The binder, an antibody Fv, covered a surface of ferrous iron transport protein A from Fusicatenibacter made up of β-strands, an adjoining loop and neighbouring helices. Hydrophobic side chains lay along this surface, with arginines and an aspartate at its margins.

Target sequence: MLSLNETKAGEACTIKWMTGMPETMDYIRSCKVSEGKDVRVISRIFGGVIVSVENRRILISDDAARRIKV

Starting Fv: VH: QVQLVQSGAEVKKPGSSVKVSCKASGGTFKYSIVGWVRQAPGQGLEWVGSVYFPKGAANYARKFQGRVTITADKSSNIAYMELTSLRFEDTAVYYCARELPKKESPFVIEILFALDVWGQGTTVTVSS VL: QSALTQPPSASGSPGQSVTISCTGTYNLIEDNDLLSWYQQHAGKVPKLMIFEVSKRPSGVPDRFSGSKSGNTASLTVSGLQAEDEADYYCSSFDFSLKETVFGGGTKLTVL

Backbone model:
Amino acid sequence: MLSLNETKAGEACTIKWMTGMPETMDYIRSCKVSEGKDVRVISRIFGGVIVSVENRRILISDDAARRIKV
Amino acid sequence: QVQLVQSGAEVKKPGSSVKVSCKASGGTFKYSIVGWVRQAPGQGLEWVGSVYFPKGAANYARKFQGRVTITADKSSNIAYMELTSLRFEDTAVYYCARELPKKESPFVIEILFALDVWGQGTTVTVSS
Amino acid sequence: QSALTQPPSASGSPGQSVTISCTGTYNLIEDNDLLSWYQQHAGKVPKLMIFEVSKRPSGVPDRFSGSKSGNTASLTVSGLQAEDEADYYCSSFDFSLKETVFGGGTKLTVL
Repeated sequence: MLSLNETKAGEACTIKWMTGMPETMDYIRSCKVSEGKDVRVISRIFGGVIVSVENRRILISDDAARRIKV
Repeated sequence: QVQLVQSGAEVKKPGSSVKVSCKASGGTFKYSIVGWVRQAPGQGLEWVGSVYFPKGAANYARKFQGRVTITADKSSNIAYMELTSLRFEDTAVYYCARELPKKESPFVIEILFALDVWGQGTTVTVSS
Repeated sequence: QSALTQPPSASGSPGQSVTISCTGTYNLIEDNDLLSWYQQHAGKVPKLMIFEVSKRPSGVPDRFSGSKSGNTASLTVSGLQAEDEADYYCSSFDFSLKETVFGGGTKLTVL
């Protein structure tokens, strides 16, 4: 099991667990990055990971991405 | 209304360095990506690099890698771009610009790469 | 040279429509909705006209519209007015190279 920040660009992942602070995880869920969703890892820049979900490009900081298991 | 105010024009010799500042007024860069775009006389727009303020993490065009440093001073709302080993072809107007904000968070943003607010530009002239 | 190709010039008469093309790669245009258009009048700073292919920021007239098909994005200026005479740039982000790319620009002349 990997955290989201350990993934490679080009990988497709399914979000399994979001174990960070509830407020932070709920905000990330509001961007459609939530448990059971498939995301495509696009790039790693700006101290984070960019994922594509539902045609949106979401930058998630490495601190938060460590708390998201795929 | 947010305005971006840049430092004044600079005249530099080849081989020297320049540091341009960009301050947000009437708003904040707190959760922003700030880009730097230059335009040589009679030429098009050329991206130099960008910085993500919450992390101070920068990303540079390969052409400038090794000569440019872009930094963020989150507390003062100022972005900086420093370009070293100046050449005559670095003569240009240097713009800072803020990415259009869609959602604000220290942990997650929806990236648009769309520059909606531009500074007035800083003319950098490299001459001997 | 830029990975986004624009015609160097375009022209039209007042009241007509003009379309400016921006051709690129799969990664820059077809599989990428983070495409913007900028207007720059002579001696002025650029202004964002279109983002996310087709969306207008507040204050941009609806006679400016954007679209894409395949590897070509298009900016259409309808009801052409004298003040539309400017340079127009498309822009996208190359996620592989981690670079923002601008097209070479199109000088729009109103006849």

Numbering is sequential along each chain. Binder residues carry the prefix VH or VL, and unprefixed residues belong to the target. All structures and binding effects described here came from computation rather than experiment.

In the starting model, CDR-H3 paired through its backbone with the target strand running from R57 to S61 and also lay against the helix bearing Y27. CDR-H1 and CDR-H2 surrounded F46, while VL covered I42 to I45 and reached R40 and R57. Each mutant was built on, and compared with, the incumbent, meaning the best design up to that point.

## Mutant 1: VL L34Y

VL L34, in CDR-L1, packed against R57. With VL L34Y, the binder was predicted to bind the target less tightly. The tyrosine kept that contact and added a hydrogen bond to the R57 backbone. The contacts did not explain the decline, although a rigid ring may have been harder to accommodate than leucine.

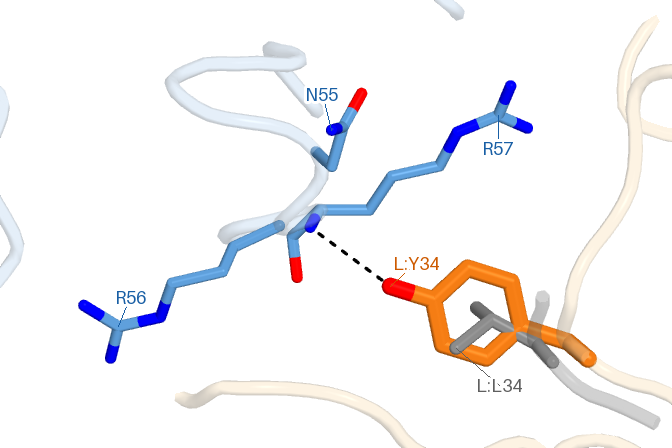
VL L34Y beside N55, R56 and R57, with the old side chain in gray, the new one in orange and target residues in blue. These views use one predicted model apiece and draw its polar contacts as dashes; only those that persist from model to model count as bonds in the text.

## Mutant 2: VH I111E and VL L34E

VH I111, in CDR-H3, rested on I50 and L59 and was hydrogen-bonded backbone to backbone with R57, the residue beneath VL L34. According to the model, replacing both with glutamate likely diminished binding greatly. VH E111 held no stable contact, VL E34 only grazed R57, and VH E110 stopped packing on R56. New contacts with I45, I50 and I58 elsewhere did not compensate. A charge facing a hydrophobic patch, together with broken strand pairing, was a plausible cause, but the edits were not separated.

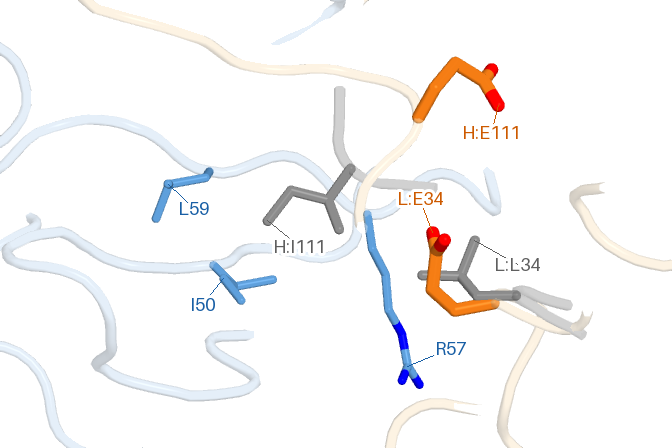
VH I111E and VL L34E, shown with I50, R57 and L59.

## Mutant 3: VH N59Y and VL K98L

VH N59, in CDR-H2, lay against F46, while VL K98, in CDR-L3, packed on I45 and hydrogen-bonded to the R44 backbone. With VH N59Y and VL K98L, predicted affinity fell sharply. The tyrosine touched I45 instead of F46, and the leucine stayed on I45 but had no side-chain donor for R44. VL F93 also left I45, and VL F95 lost its backbone hydrogen bond to S43. Together the edits seemed to have loosened the hold of CDR-L3.

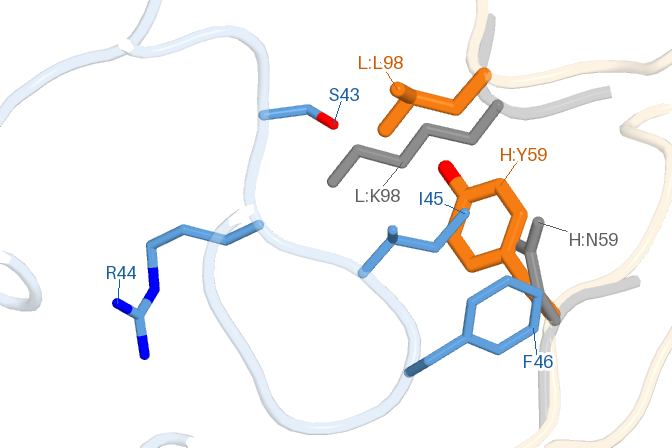
VL K98L and VH N59Y near S43, R44, I45 and F46.

## Mutant 4: VL K98Y

The lysine that contacted R44 and I45 was here changed alone. Predicted binding by the VL K98Y variant trailed that of the incumbent. The tyrosine lay on S43 and kept neither original contact. VL F93 again left I45, and VL F95 lost both its bond to S43 and its packing on I50. Similar losses in both VL K98 mutants suggested that the lysine's bond to the target backbone held the surrounding loop in place.

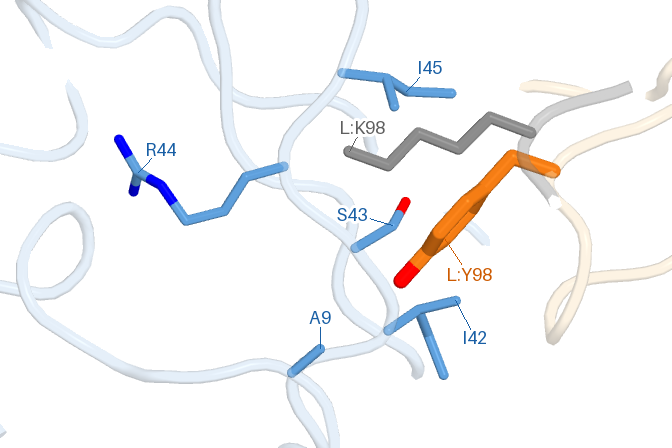
VL K98Y, shown with A9, I42, S43, R44 and I45.

## Mutant 5: VH Y52T and VH F107W

VH Y52, in CDR-H2, touched F46 and L59. VH F107, in CDR-H3, packed on T24 and shared a backbone hydrogen bond with S61. With VH Y52T and VH F107W, the modelled binder appeared to bind about as tightly as before. The threonine reached only F46, whereas the tryptophan spread over E23, T24 and Y27, hydrogen-bonded to T24 and preserved the S61 bond. Other CDR-H3 packing was gained on F46 and R57 and lost on C31 and R56. Gains and losses may have cancelled, or neither edit may have mattered much.

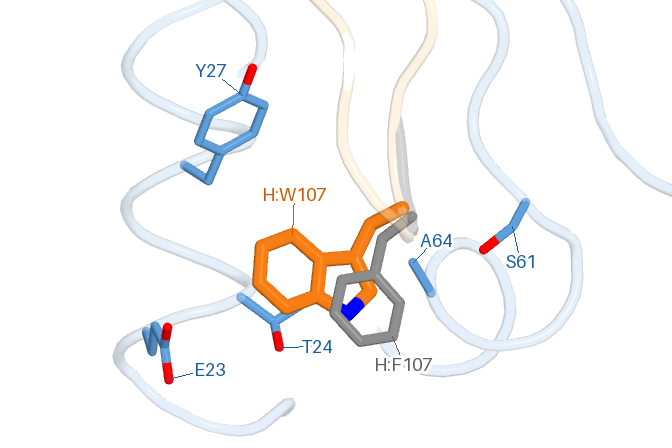
VH F107W with E23, T24, Y27, S61 and A64.

## Mutant 6: VH F107Y

This edit added a hydroxyl to the ring lying on T24. The model indicated that VH F107Y likely had little effect on binding. The tyrosine retained the T24 contact and the S61 backbone bond and also touched A64. Its hydroxyl found no target partner, which may explain why the aromatic residues were about interchangeable.

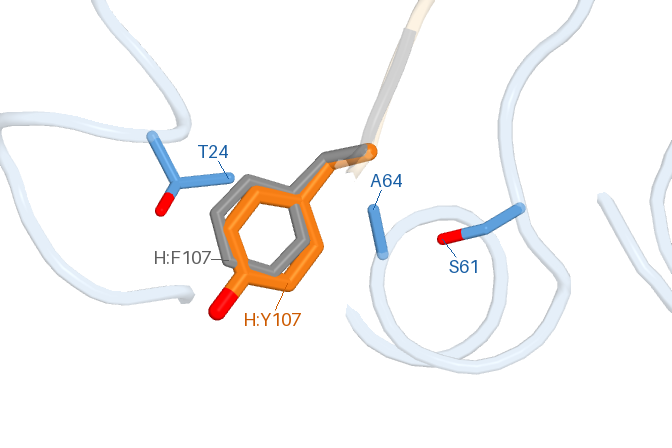
VH F107Y with T24, S61 and A64.

## Mutant 7: VH I109L and VH I111V

Both isoleucines belonged to the paired stretch of CDR-H3. VH I109 packed on L59 and bonded to its backbone, and VH I111 covered I50 and L59 while bonding to the R57 backbone. With VH I109L and VH I111V, predicted affinity rose, and this mutant became the incumbent.

Both backbone bonds survived. The leucine gave up packing on L59, while the valine kept I50 and L59 and added packing on R57. VH F113 now reached I50, and VH N59 reached I45. Valine is smaller than isoleucine but also suits β-strands, so it may have let the loop settle closer, though neither edit could be credited alone.

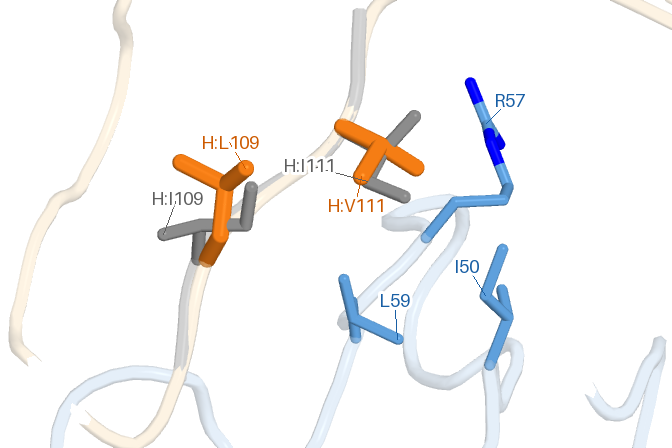
VH I111V and VH I109L against I50, R57 and L59.

## Mutant 8: VH Y52E and VH V108F

VH Y52 contacted F46 and L59, and VH V108, in CDR-H3, sat against the helix at Y27, I28 and C31. Predicted binding by the double variant fell far short of the incumbent's. The glutamate kept only F46, and the phenylalanine extended its contacts to I58 and I60. VH K55 lost its salt bridge to D63, and VH K103 left Y27 and S30. The ring may have crowded the space between helix and strand, the carboxylate may have been ill suited to F46, or both.

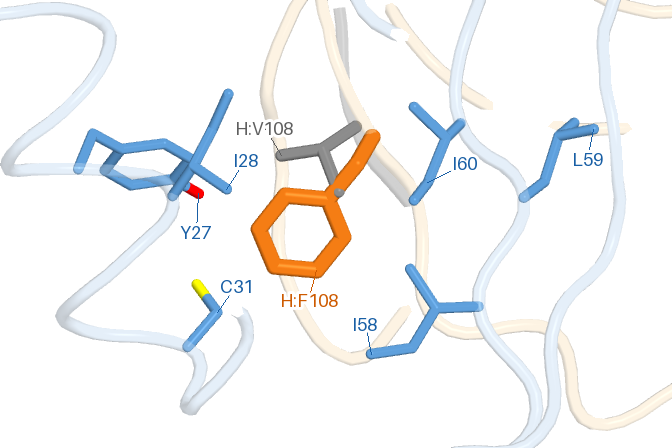
VH V108F among Y27, I28, C31, I58, L59 and I60.

## Mutant 9: VH K55L and VL L34I

VH K55, in CDR-H2, formed a salt bridge with D63, and VL L34 rested on R57. With VH K55L and VL L34I, the binder was expected to bind about as tightly as the incumbent, which was retained. The new leucine packed on G47 and S61, and the isoleucine stayed on R57. VL F95 gained packing on R57, while VH K103 left S30. The salt bridge therefore seemed replaceable in this combination, perhaps because the new packing offset its loss.

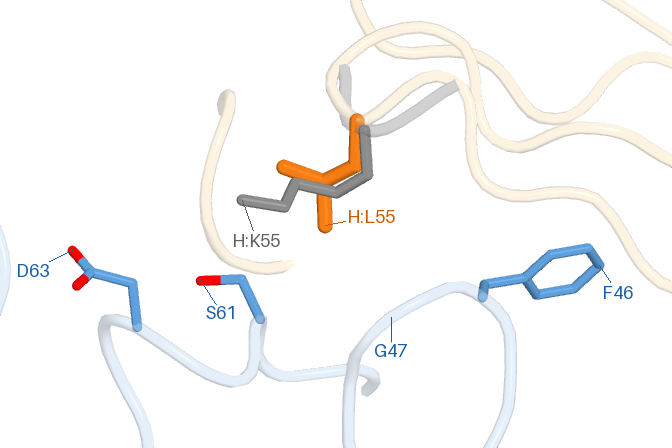
VH K55L with F46, G47, S61 and D63.

## Mutant 10: VH S105G and VH F113S

Within CDR-H3, VH S105 lay on Y27 and VH F113 on I50. The model suggested that VH S105G with VH F113S likely weakened binding. The glycine scarcely reached Y27, and the new serine made no lasting contact. VH K103 also left Y27 and VL D31 lost its salt bridge to R40, although packing appeared on L59 and A64. Reduced hydrophobic cover and a more flexible loop could each have contributed.

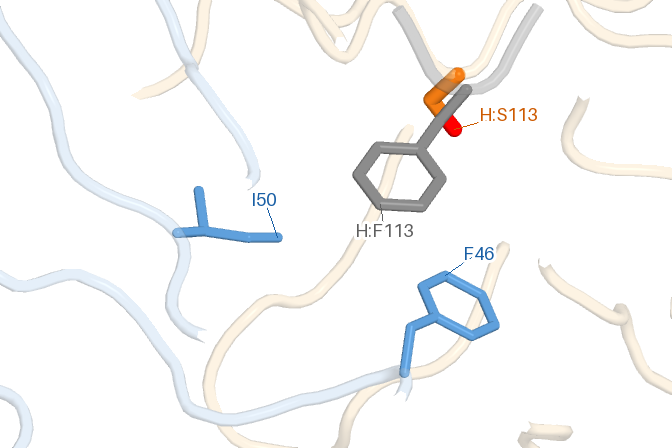
VH F113S beside F46 and I50.

## Mutant 11: VH F107D

VH F107 still lay on T24, with its backbone bonded to S61. With VH F107D, computed affinity increased, and the edit was carried forward in a new incumbent.

The aspartate kept the backbone bond, added another hydrogen bond to S61, and packed on T24, S61 and A64. VH K103 traded packing on Y27 and S30 for a hydrogen bond to the S30 backbone, and VH V108 left C31. The extra bond to S61, which neither tryptophan nor tyrosine had made, probably outweighed any repulsion from nearby D63.

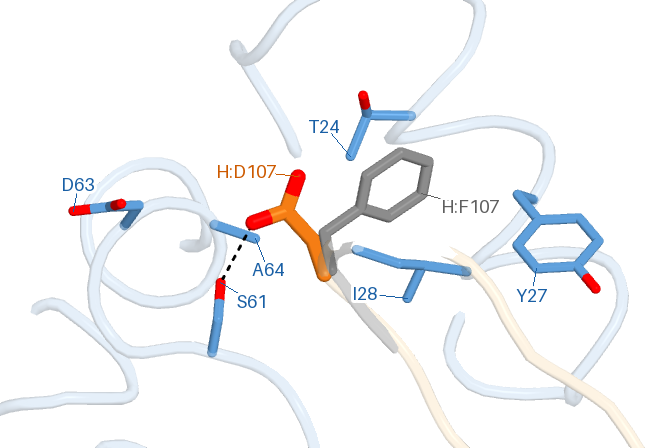
VH F107D with T24, Y27, I28, S61, D63 and A64.

## Mutant 12: VH V108I

In the incumbent, VH V108 touched Y27 and I28. Modelled binding by the VH V108I variant was weaker than the incumbent's. The isoleucine additionally reached C31, I58 and I60, and VH V111 gained packing on I50. However, VH K103 lost its bond to the S30 backbone and VH D107 stopped packing on S61. As with phenylalanine here, broader contact came with a disturbed VH K103, suggesting that even one extra carbon displaced the loop.

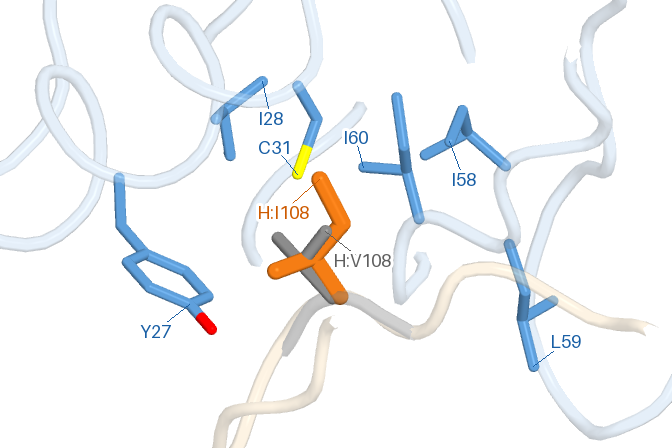
VH V108I among Y27, I28, C31, I58, L59 and I60.

## Mutant 13: VH E110A

VH E110, in CDR-H3, formed a salt bridge with R56 and packed on R56 and I58. With VH E110A, the binder was predicted to bind far less tightly. The alanine merely brushed R57 and I58, and VH K103 exchanged its S30 backbone bond for packing on Y27. The glutamate had probably supplied both a complementary charge and the length to cover the strand, and alanine offered neither.

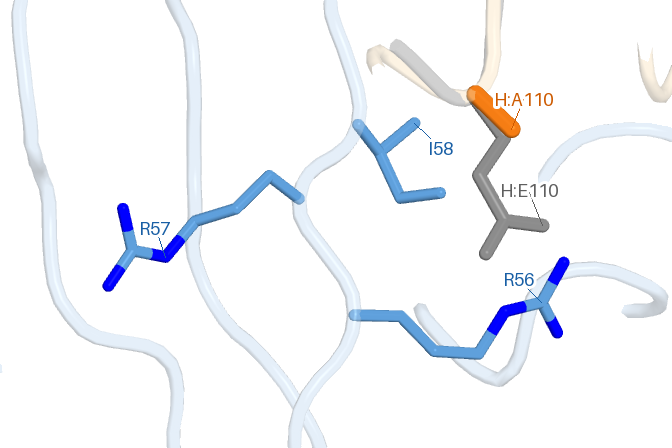
VH E110A with R56, R57 and I58.

## Mutant 14: VH E104L and VH V108I

VH E104, in CDR-H3, hydrogen-bonded through its backbone to Y27, and VH V108 packed on Y27 and I28. In the model, VH E104L with VH V108I likely diminished binding. The leucine had no persistent target contact. The isoleucine again extended to C31, I58 and I60, and the bond from VH K103 to the S30 backbone again disappeared. Because VH V108I alone had lowered predicted binding, the part played by VH E104L remained unclear.

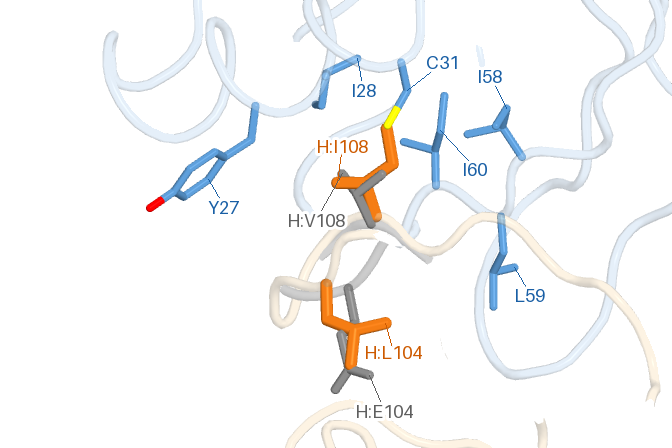
VH V108I and VH E104L, shown with Y27, I28, C31, I58, L59 and I60.

## Mutant 15: VH S105R and VH D107L

VH S105 rested on Y27, while VH D107 hydrogen-bonded to S61 and packed on T24, S61 and A64. With VH S105R and VH D107L, predicted affinity fell. The arginine remained on Y27. The leucine kept the backbone bond and touched S61, D63 and A64, but lost T24 and the additional S61 hydrogen bond. VH K103 also lost its bond to the S30 backbone. The result was consistent with a useful polar contact at VH 107, though the arginine may have shared responsibility.

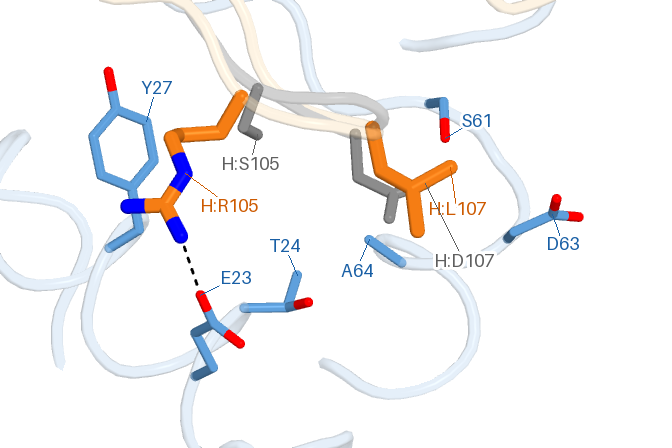
VH D107L and VH S105R with E23, T24, Y27, S61, D63 and A64.

## Final design

Mutant 11 was the best design overall. It carried VH F107D, VH I109L and VH I111V, all in CDR-H3, and was predicted to bind more tightly than the starting Fv, with a confidently modelled interface.

Final Fv: VH: QVQLVQSGAEVKKPGSSVKVSCKASGGTFKYSIVGWVRQAPGQGLEWVGSVYFPKGAANYARKFQGRVTITADKSSNIAYMELTSLRFEDTAVYYCARELPKKESPDVLEVLFALDVWGQGTTVTVSS VL: QSALTQPPSASGSPGQSVTISCTGTYNLIEDNDLLSWYQQHAGKVPKLMIFEVSKRPSGVPDRFSGSKSGNTASLTVSGLQAEDEADYYCSSFDFSLKETVFGGGTKLTVL

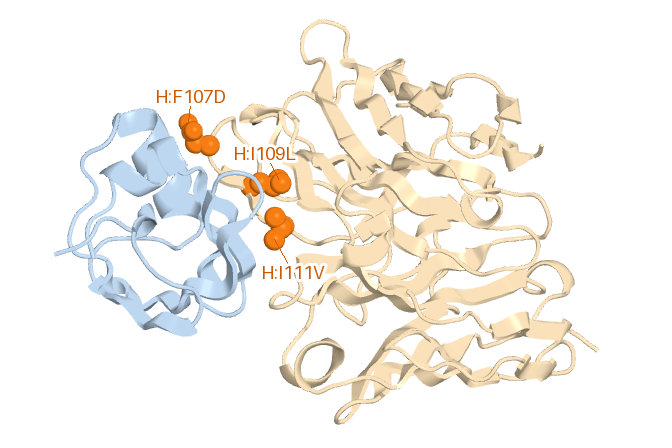
The whole final complex, with the target in pale blue, the binder in pale orange and side chains differing from the start as orange spheres.

The predictions favored a binder whose CDR-H3 paired with the target backbone at R57, L59 and S61, through VH 111, 109 and 107. Along this stretch they preferred aspartate at VH 107 to hydrogen-bond with S61, a compact valine at VH 108, and glutamate at VH 110 opposite R56. Aliphatic residues suited VH 109 and 111, with leucine and valine the best pair tried.

Around this core, the favored models kept VH Y52 and VH F113 against the hydrophobic patch of F46, I50 and L59, an aliphatic residue at VL 34 on R57, and lysine at VL 98 bonded to the R44 backbone beside VL F93 and VL F95. The predictions argued against enlarging VH 108, truncating VH E110, replacing VL K98 or placing tyrosine at VL 34. On the weaker evidence of paired edits, they also disfavored carboxylates facing the hydrophobic patch. Broader contact at one position was no advantage when neighbouring hydrogen bonds were lost.